The target is the intracellular proteinase inhibitor BsuPI domain-containing protein from Geomicrobium.

Target sequence, possibly a single domain of the protein: MLALKVNAVNEKKGVTVWVSVQNESEEVAELLFNTSQRISIAVYDDNQKRVYRSESEWMYLQVVEHVMLQANEEVVFQEKMPSSYFEEGHTYKGSVRLAVHTINDEKTLQQPQTFTFTRQELS

Starting nanobody, numbered sequentially along the chain: EVQLVESGGGVVQPGGSLRLSCVASRIIVSNRQIAWYRQTPGNQRDWLATIYYYGLTSYADSVKGRFTVSRDNAKNTVYLQMNSLRPEDTALYYCRDVLSNYWGQGTLVTVSS

Predicted starting complex, target first:
Amino acid sequence: MLALKVNAVNEKKGVTVWVSVQNESEEVAELLFNTSQRISIAVYDDNQKRVYRSESEWMYLQVVEHVMLQANEEVVFQEKMPSSYFEEGHTYKGSVRLAVHTINDEKTLQQPQTFTFTRQELS
Amino acid sequence: EVQLVESGGGVVQPGGSLRLSCVASRIIVSNRQIAWYRQTPGNQRDWLATIYYYGLTSYADSVKGRFTVSRDNAKNTVYLQMNSLRPEDTALYYCRDVLSNYWGQGTLVTVSS
């Protein structure tokens, strides 16, 4: 079982989303990705309008890769969301999921992990 | 291709200390997630510690407080400082660039009186 923890951090150029992925099982987890994408983020404003989506901002290599996580091992992925998507002082709701195709050769419906942040430019 | 070379293993008495080195080539360790593992015969490799971007670190419960991972960017090297060693810490120790799945050949640590 993989556990996700999400942290969004304000920076000068935008908001960086850090996603910690931990293998909470006692078995090695083989994460197979069909592209270079690792996480998929969607962000919504207070009117529930989607203002950011990973797949709209970034281009991904069409290569198959895998990541091996030992028992209890943690790995970190990140995505930087440009400042232009967000207004100062506004609060946003986001969801993130692993862009994983299979875990140990099984297709898995990944539950999105939700998070919130308030855009605060460093002034 | 990524190359990681572990060194610094040896024989030490219980309660002693050792510092392991993981020297990298063809990657820059400050841009990577470099982790330490150990393995005993017949078992899977156990994750011990990872050093991330900006020097953030994470530890397995079994070694927290005794082991410290650190990095010297000028030498392109990641270290594992092991203190208060116990006989159960006897193992072959590996480093890995986590996202590339590249493993070194390991360095042996033996803790015995």
């Amino acid at each position: 079982m993989l556990a996700l923890k999400v942290n969004a951090v304000n920076e000068k150029k935008g908001v960086t989303v850090w996603v910690s992925v931990q293998n909470e099982s006692e078995e090695v987890a083989e994460l197979l990705f069909n592209t270079s994408q690792r996480i998929s983020i969607a962000v919504y404003d207070d009117n529930q309008k989607r203002v950011y989506r990973s797949e709209s901002e970034w281009m991904y290599l069409q290569v198959v890769e895998h990541v091996m996580l030992q028992a209890n091992e943690e790995v970190v992925f990140q995505e930087k969301m440009p400042s232009s998507y967000f207004e100062e002082g506004h609060t946003y709701k986001g969801s993130v999921r692993l862009a994983v195709h299979t875990i140990n050769d099984e297709k898995t419906l990944q539950q999105p992990q939700t998070f919130t942040f308030t855009r605060q430019e460093l002034s | 291709e990524v190359q990681l070379v572990e060194s610094g293993g040896g024989v030490v008495q219980p309660g002693g200390s050792l510092r392991l080195s993981c020297v990298a080539s063809r990657i820059i360790v400050s841009n990577r997630q470099i982790a330490w593992y150990r393995q005993t015969p017949g078992n899977q490799r156990d994750w011990l510690a990872t050093i991330y971007y900006y020097g953030l670190t994470s530890y397995a419960d079994s070694v927290k407080g005794r082991f410290t991972v650190s990095r010297d960017n000028a030498k392109n090297t990641v270290y594992l400082q092991m203190n208060s060693l116990r006989p159960e810490d006897t193992a072959l120790y590996y480093c890995r660039d986590v996202l590339s799945n590249y493993w070194g050949q390991g360095t042996l640590v033996t803790v015995s009186s």

All structures and binding outcomes here come from computed predictions, and none has been measured.

The first mutant carries Arg96→Asn in the binder's CDR3. Its predicted binding deteriorates sharply relative to the template, meaning the best design so far, which here is the starting nanobody. Arg96 forms a salt bridge with target Glu73 and a hydrogen bond to the backbone of target Met68. Asparagine is shorter and uncharged, and with it the binder cannot be placed reliably on the target. The loss of reach, of charge or of both may be responsible. The template is unchanged.

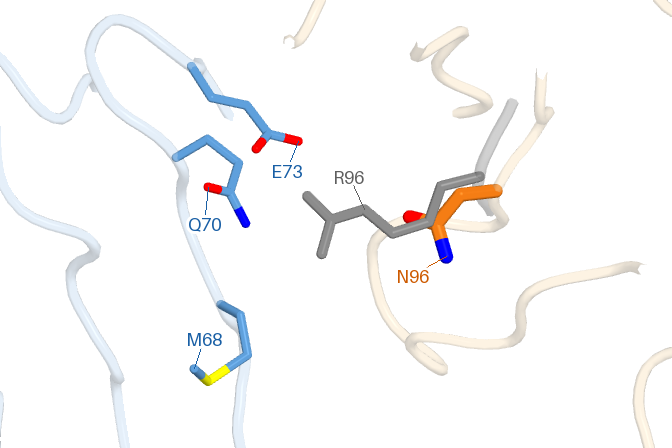
Arg96→Asn beside target Met68, Gln70 and Glu73, with the old side chain in gray, the new one in orange and target residues in blue. The close-ups each come from a single predicted structure, whose polar contacts are dashed; a bond that most other predictions lack is treated as absent in the text.

The next mutant combines Gln33→Tyr in CDR1 with Arg96→Phe. Together, these substitutions have no appreciable effect on predicted binding. Gln33 hydrogen-bonds to the backbone of target Val76 and rests against that residue, whereas Tyr33 makes only packing contacts, with Val75 and Val76. Phe96 gives up the arginine's polar interactions and merely grazes target Asn7 and Trp18. The binder now sits differently on the target, so the tie says little about how either aromatic residue would suit the original arrangement. Neither substitution is kept.

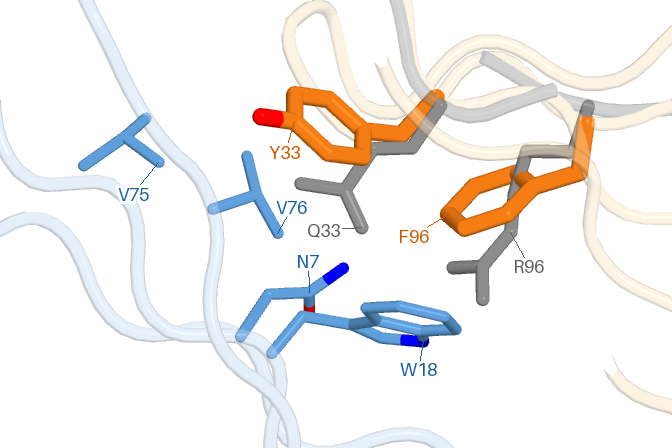
Gln33→Tyr and Arg96→Phe, with the old binder superimposed on the new pose, shown with target Asn7, Trp18, Val75 and Val76.

Carrying Tyr52→Arg in CDR2, the nanobody is probably a much weaker binder than the template. Tyr52 hydrogen-bonds to both the side chain and the backbone of target Glu74, and lies against Val76. An arginine might seem a natural partner for that glutamate, yet the mutant yields no dependable model of the complex. Perhaps a long, flexible cation is a poor replacement for a ring beside the valine. Tyr52 stays.

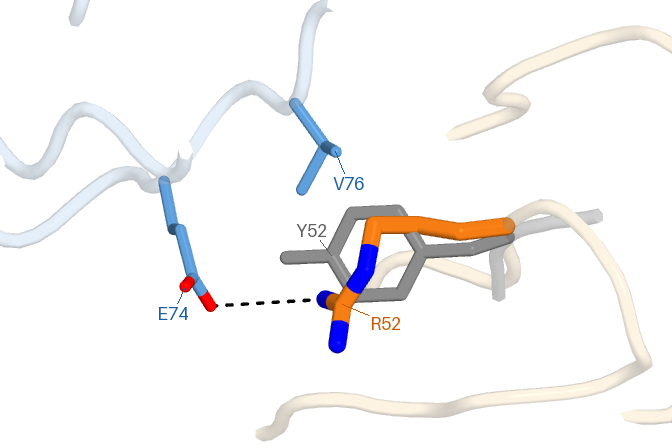
Tyr52→Arg with target Glu74 and Val76.

With Tyr52→Phe and the CDR3 substitution Asn101→Asp introduced, the modelled affinity falls. Phenylalanine keeps the ring but lacks the hydroxyl that lets a tyrosine side chain form hydrogen bonds. Asn101 only brushes target His66 and Met68, and aspartate brings a negative charge to a binder that faces several target glutamates. Either change could be costly, but they are made together and the mutant's position on the target is uncertain, so we cannot separate them. Both are dropped.

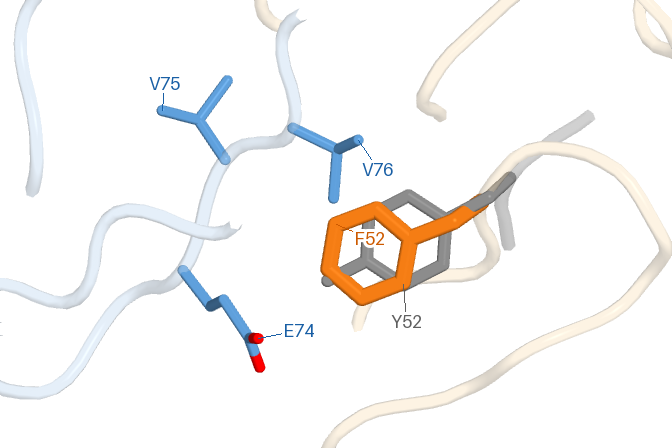
Tyr52→Phe with target Glu74, Val75 and Val76.

Predicted binding after Gln33→Val deteriorates greatly. Valine is hydrophobic and might be expected to pair well with target Val76, but its short side chain cannot reproduce the glutamine's hydrogen bond to that residue's backbone. No convincing bound arrangement emerges. A reasonable inference is that, in the template's orientation, position 33 needs enough length to reach the target strand, and may benefit from a polar tip. Gln33 is retained.

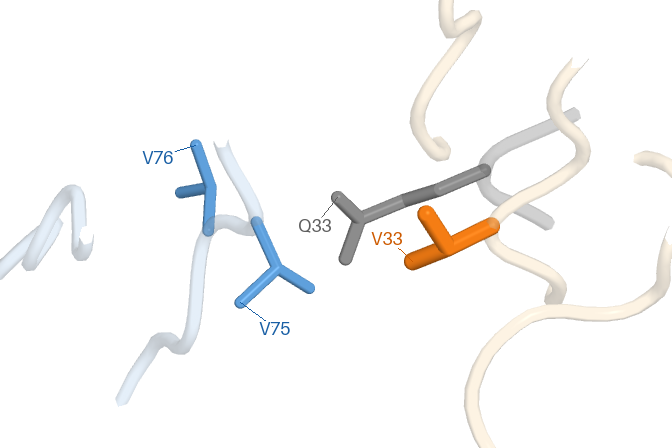
Gln33→Val with target Val75 and Val76.

When introduced into CDR3, Leu99→Val is predicted to impair binding severely. Leu99 nestles against a hydrophobic patch formed by target Val67, Val75 and Phe77. Valine is also nonpolar, but it is a carbon shorter and branches closer to the backbone, and the mutant does not settle into a trustworthy pose. The patch appears to call for a particular shape as well as hydrophobicity. The template keeps its leucine.

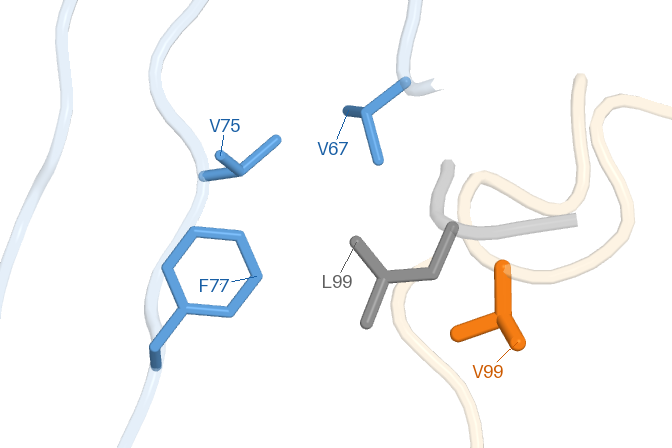
Leu99→Val with target Val67, Val75 and Phe77.

Carrying Ser100→Lys, also in CDR3, the nanobody is probably a stronger binder than the template. Ser100 has no persistent contact with the target, whereas the longer, positively charged lysine reaches target Glu65 and forms a salt bridge. This new charge pair is the likely source of the gain, and it comes from a position that had no steady interaction to lose. The mutant becomes the template.

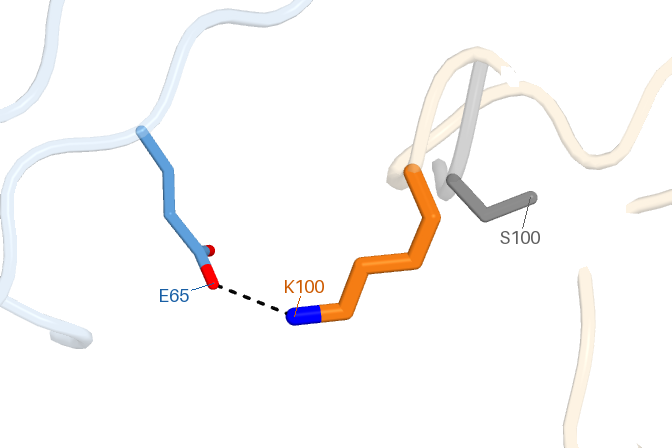
Ser100→Lys with target Glu65.

With Tyr53→Asn in CDR2 and Arg96→Gln introduced, the computed affinity falls steeply. Tyr53 lies against target Trp18, and asparagine has no ring to offer that large aromatic surface. Glutamine can donate hydrogen bonds but cannot replace the salt bridge from Arg96 to target Glu73. The bound geometry is left unresolved. The result echoes that of Arg96→Asn, although we cannot tell how much each substitution contributes here. Neither is carried forward.

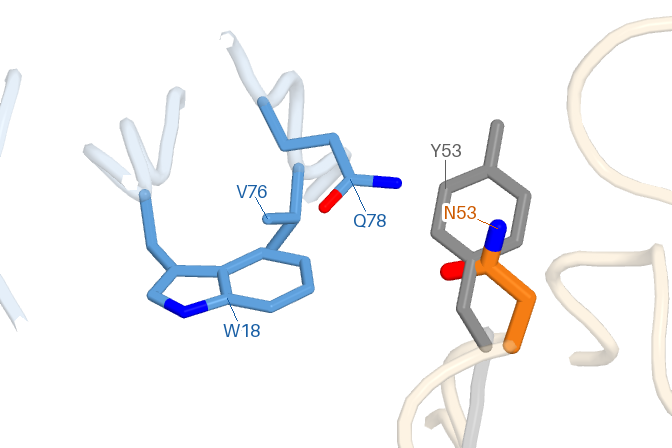
Tyr53→Asn with target Trp18, Val76 and Gln78.

Binding by the mutant with Tyr52→Leu and Arg96→Ser is predicted to deteriorate. In the current template, Tyr52 hydrogen-bonds to the backbone of target Glu74 and touches Val75 and Val76; Leu52 keeps only the contact with Val76. Ser96 loses the arginine's links to target Met68 and Glu73 and finds no lasting partner. Elsewhere, the binder's framework Trp47 gains packing against target Gln70, and Leu99 against Val75, but these additions apparently do not make up for what is lost. The template stands.

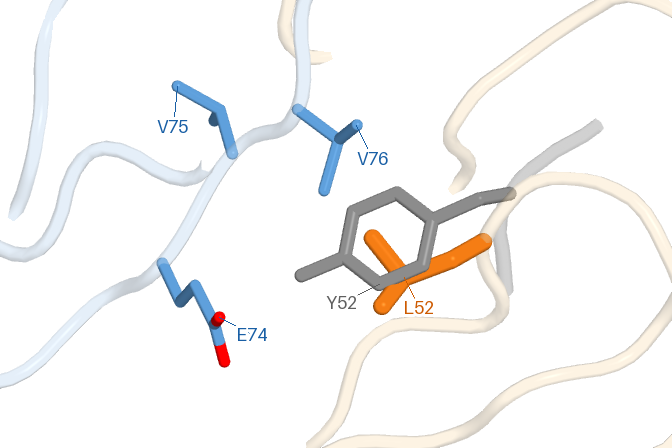
Tyr52→Leu with target Glu74, Val75 and Val76.

When introduced on its own, Tyr52→His improves predicted binding. Like leucine, histidine stays against target Val76 while giving up the contact with Val75 and the hydrogen bond to the Glu74 backbone. Meanwhile Ser58, also in the binder's CDR2, gains a hydrogen bond to Glu74. The tyrosine's own hydrogen bonding is therefore dispensable. A compact, polar ring may cover the valine while letting the serine engage the glutamate, although the contacts do not fully explain the gain. His52 joins Lys100 in the template.

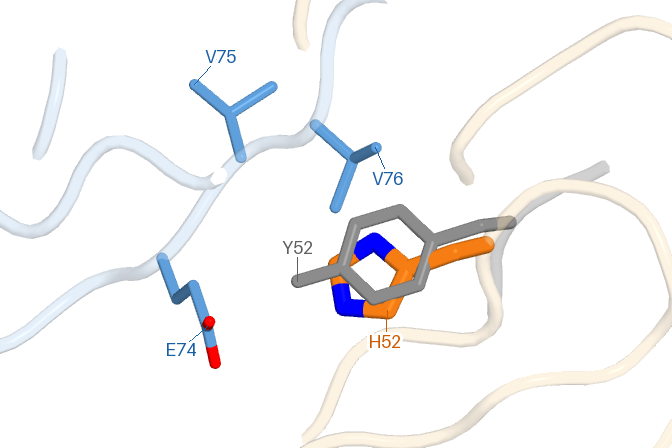
Tyr52→His with target Glu74, Val75 and Val76.

Carrying Val98→Phe in CDR3, the nanobody is probably a far weaker binder than the template. Val98 makes only glancing contact with target Leu69, Glu73 and Val75. Phe98 engages the hydrophobic patch of Val67, Val75 and Phe77, which looks attractive until we notice that the binder's Leu99 loses its contact with Val67. The large ring seems to compete with its neighbor for the same surface. More contact at one position need not make a better interface, and Val98 stays.

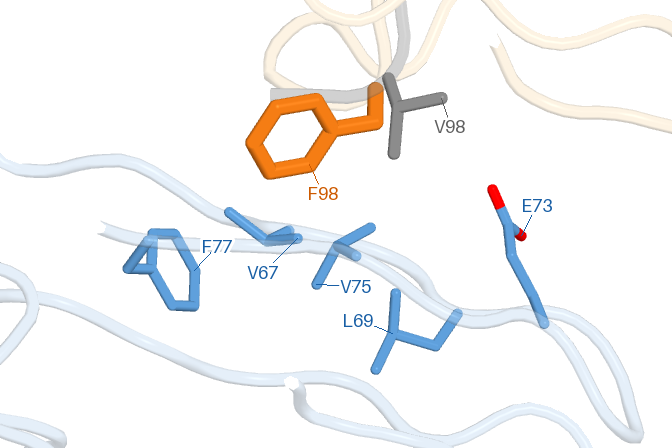
Val98→Phe with target Val67, Leu69, Glu73, Val75 and Phe77.

With Ile28→Asp in CDR1 and Arg96→Lys introduced, the predicted affinity rises. Neither isoleucine nor aspartate at position 28 makes a stable contact with the target. Lys96 keeps the positive charge but loses the salt bridge to target Glu73 and the hydrogen bond to Met68, which it now only skims. The binder's Asn101, however, gains a hydrogen bond to the backbone of target His66. These contacts do not clearly account for the improvement, and neither substitution can be credited alone. They do show that the Arg96 salt bridge is not essential in this setting. Both substitutions enter the template.

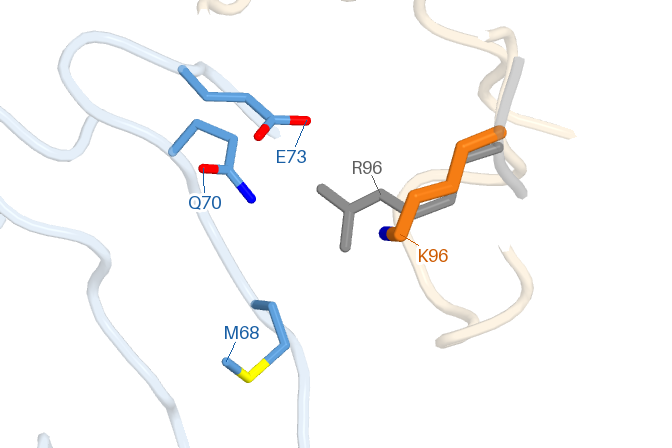
Arg96→Lys with target Met68, Gln70 and Glu73.

Modelled binding after Tyr53→Ile and Leu99→Ile deteriorates. Ile53 preserves the tyrosine's contact with target Trp18 and adds one with Gln78, and Lys96 picks up a hydrogen bond to the backbone of target Met68. Ile99, however, touches only target Phe77, where Leu99 also reaches Val67. Isoleucine branches near the backbone as valine does, so a poorer fit at position 99 is plausible, but the loss of the ring at position 53 could also contribute. The pair is set aside.

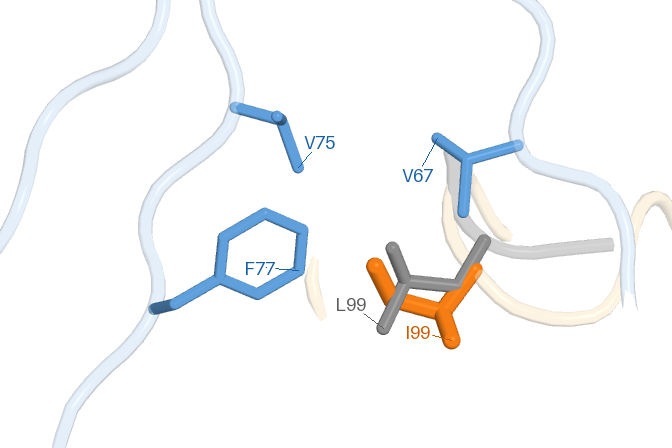
Leu99→Ile with target Val67, Val75 and Phe77.

When introduced into the template, Tyr53→Phe has essentially no effect on predicted binding. Phe53 rests against target Trp18 as the tyrosine does, and also touches Val76. The hydroxyl thus seems to matter little, and the ring probably supplies what this position contributes. With no clear advantage to the change, Tyr53 remains.

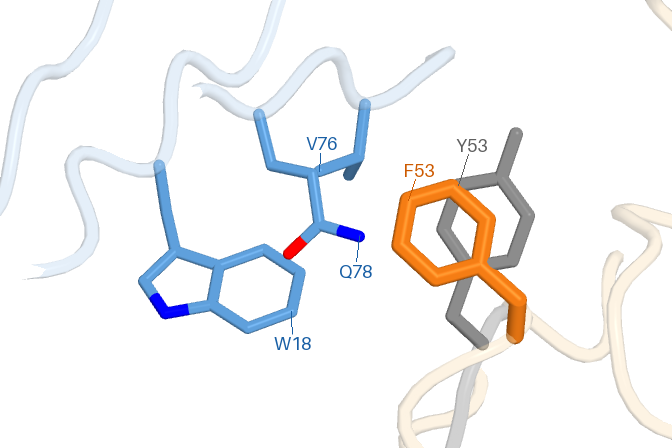
Tyr53→Phe with target Trp18, Val76 and Gln78.

Carrying Leu99→Ala, the nanobody is probably a weaker binder than the template. The leucine's packing against target Val67 and Phe77 disappears, the alanine's methyl group makes no consistent contact, and the binder adopts a different pose. This agrees with the valine and isoleucine mutants in suggesting that leucine fits the patch particularly well and helps hold the binder in place. Leu99 is kept.

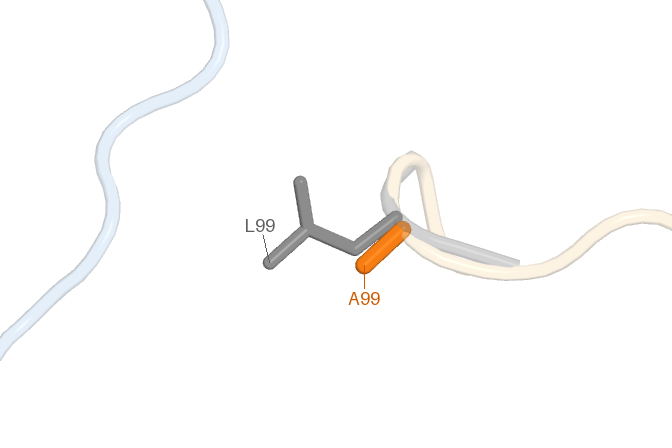
Leu99→Ala, with the old binder superimposed on the new pose and no target residue close enough to be drawn.

With Ser58→Ala and Val98→Gly introduced, the computed affinity falls markedly. Ser58 both hydrogen-bonds to and lies against target Glu74, while alanine, lacking the hydroxyl, hardly meets it. Val98 rests on target Val75 in this template, whereas Gly98 has only marginal contact with Met68, Glu73 and Val75, and may also make the loop more flexible. The binder's Gln33 and Leu99 gain packing against Val75, and Asn101 against Met68, but this does not appear to compensate. Either substitution or both could cause the loss, and neither is adopted.

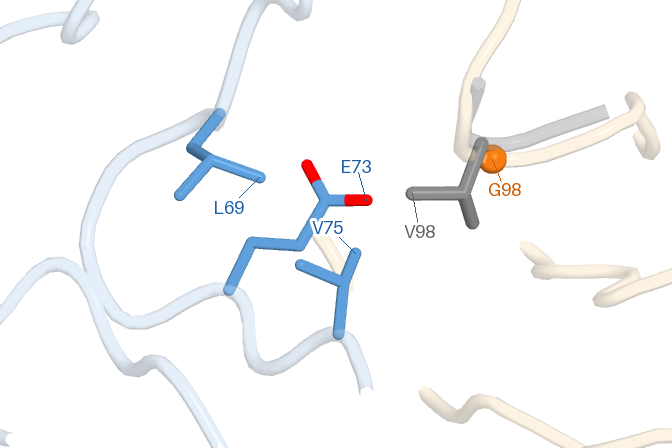
Val98→Gly with target Leu69, Glu73 and Val75.

The best design overall carries Ile28→Asp, Tyr52→His, Arg96→Lys and Ser100→Lys. It is predicted to bind far better than the starting nanobody, with moderate confidence in the modelled interface.

Final sequence: EVQLVESGGGVVQPGGSLRLSCVASRIDVSNRQIAWYRQTPGNQRDWLATIHYYGLTSYADSVKGRFTVSRDNAKNTVYLQMNSLRPEDTALYYCKDVLKNYWGQGTLVTVSS

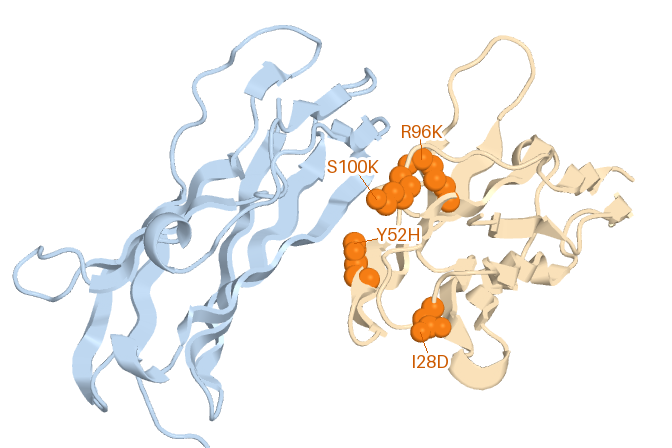
The whole final complex, with the target in pale blue, the binder in pale orange and the side chains that differ from the start as orange spheres.

For this target, the predictions favor a binder that covers the hydrophobic residues of the strands between Glu65 and Phe77 and supplies polar partners for their glutamates and backbone. In CDR3, leucine is preferred at position 99, against target Val67 and Phe77, with a modest nonpolar side chain such as valine at 98, against Val75. Lysine at 100 pairs with target Glu65, and Asn101 bonds to the His66 backbone. Position 96 does best with a long, positively charged residue, though lysine is tested only alongside Asp28 and forms no salt bridge.

In the other loops, the predictions favor Gln33 for the backbone of target Val76, a compact histidine ring at 52 against the same valine, and an aromatic ring at 53 against Trp18. The Ser58 hydroxyl, bonded to target Glu74, is probably worth keeping. The binder's Tyr54 also contacts Trp18, and framework Tyr37 and Trp47 meet the target around Gln70, Asn72 and Glu73, but these positions are not varied.

The modelled outcomes argue against shortening or rebranching Leu99, crowding it with a large ring at 98, and placing valine at 33, arginine at 52 or a neutral polar residue at 96. They also caution against removing the Ser58 hydroxyl and the Val98 side chain together.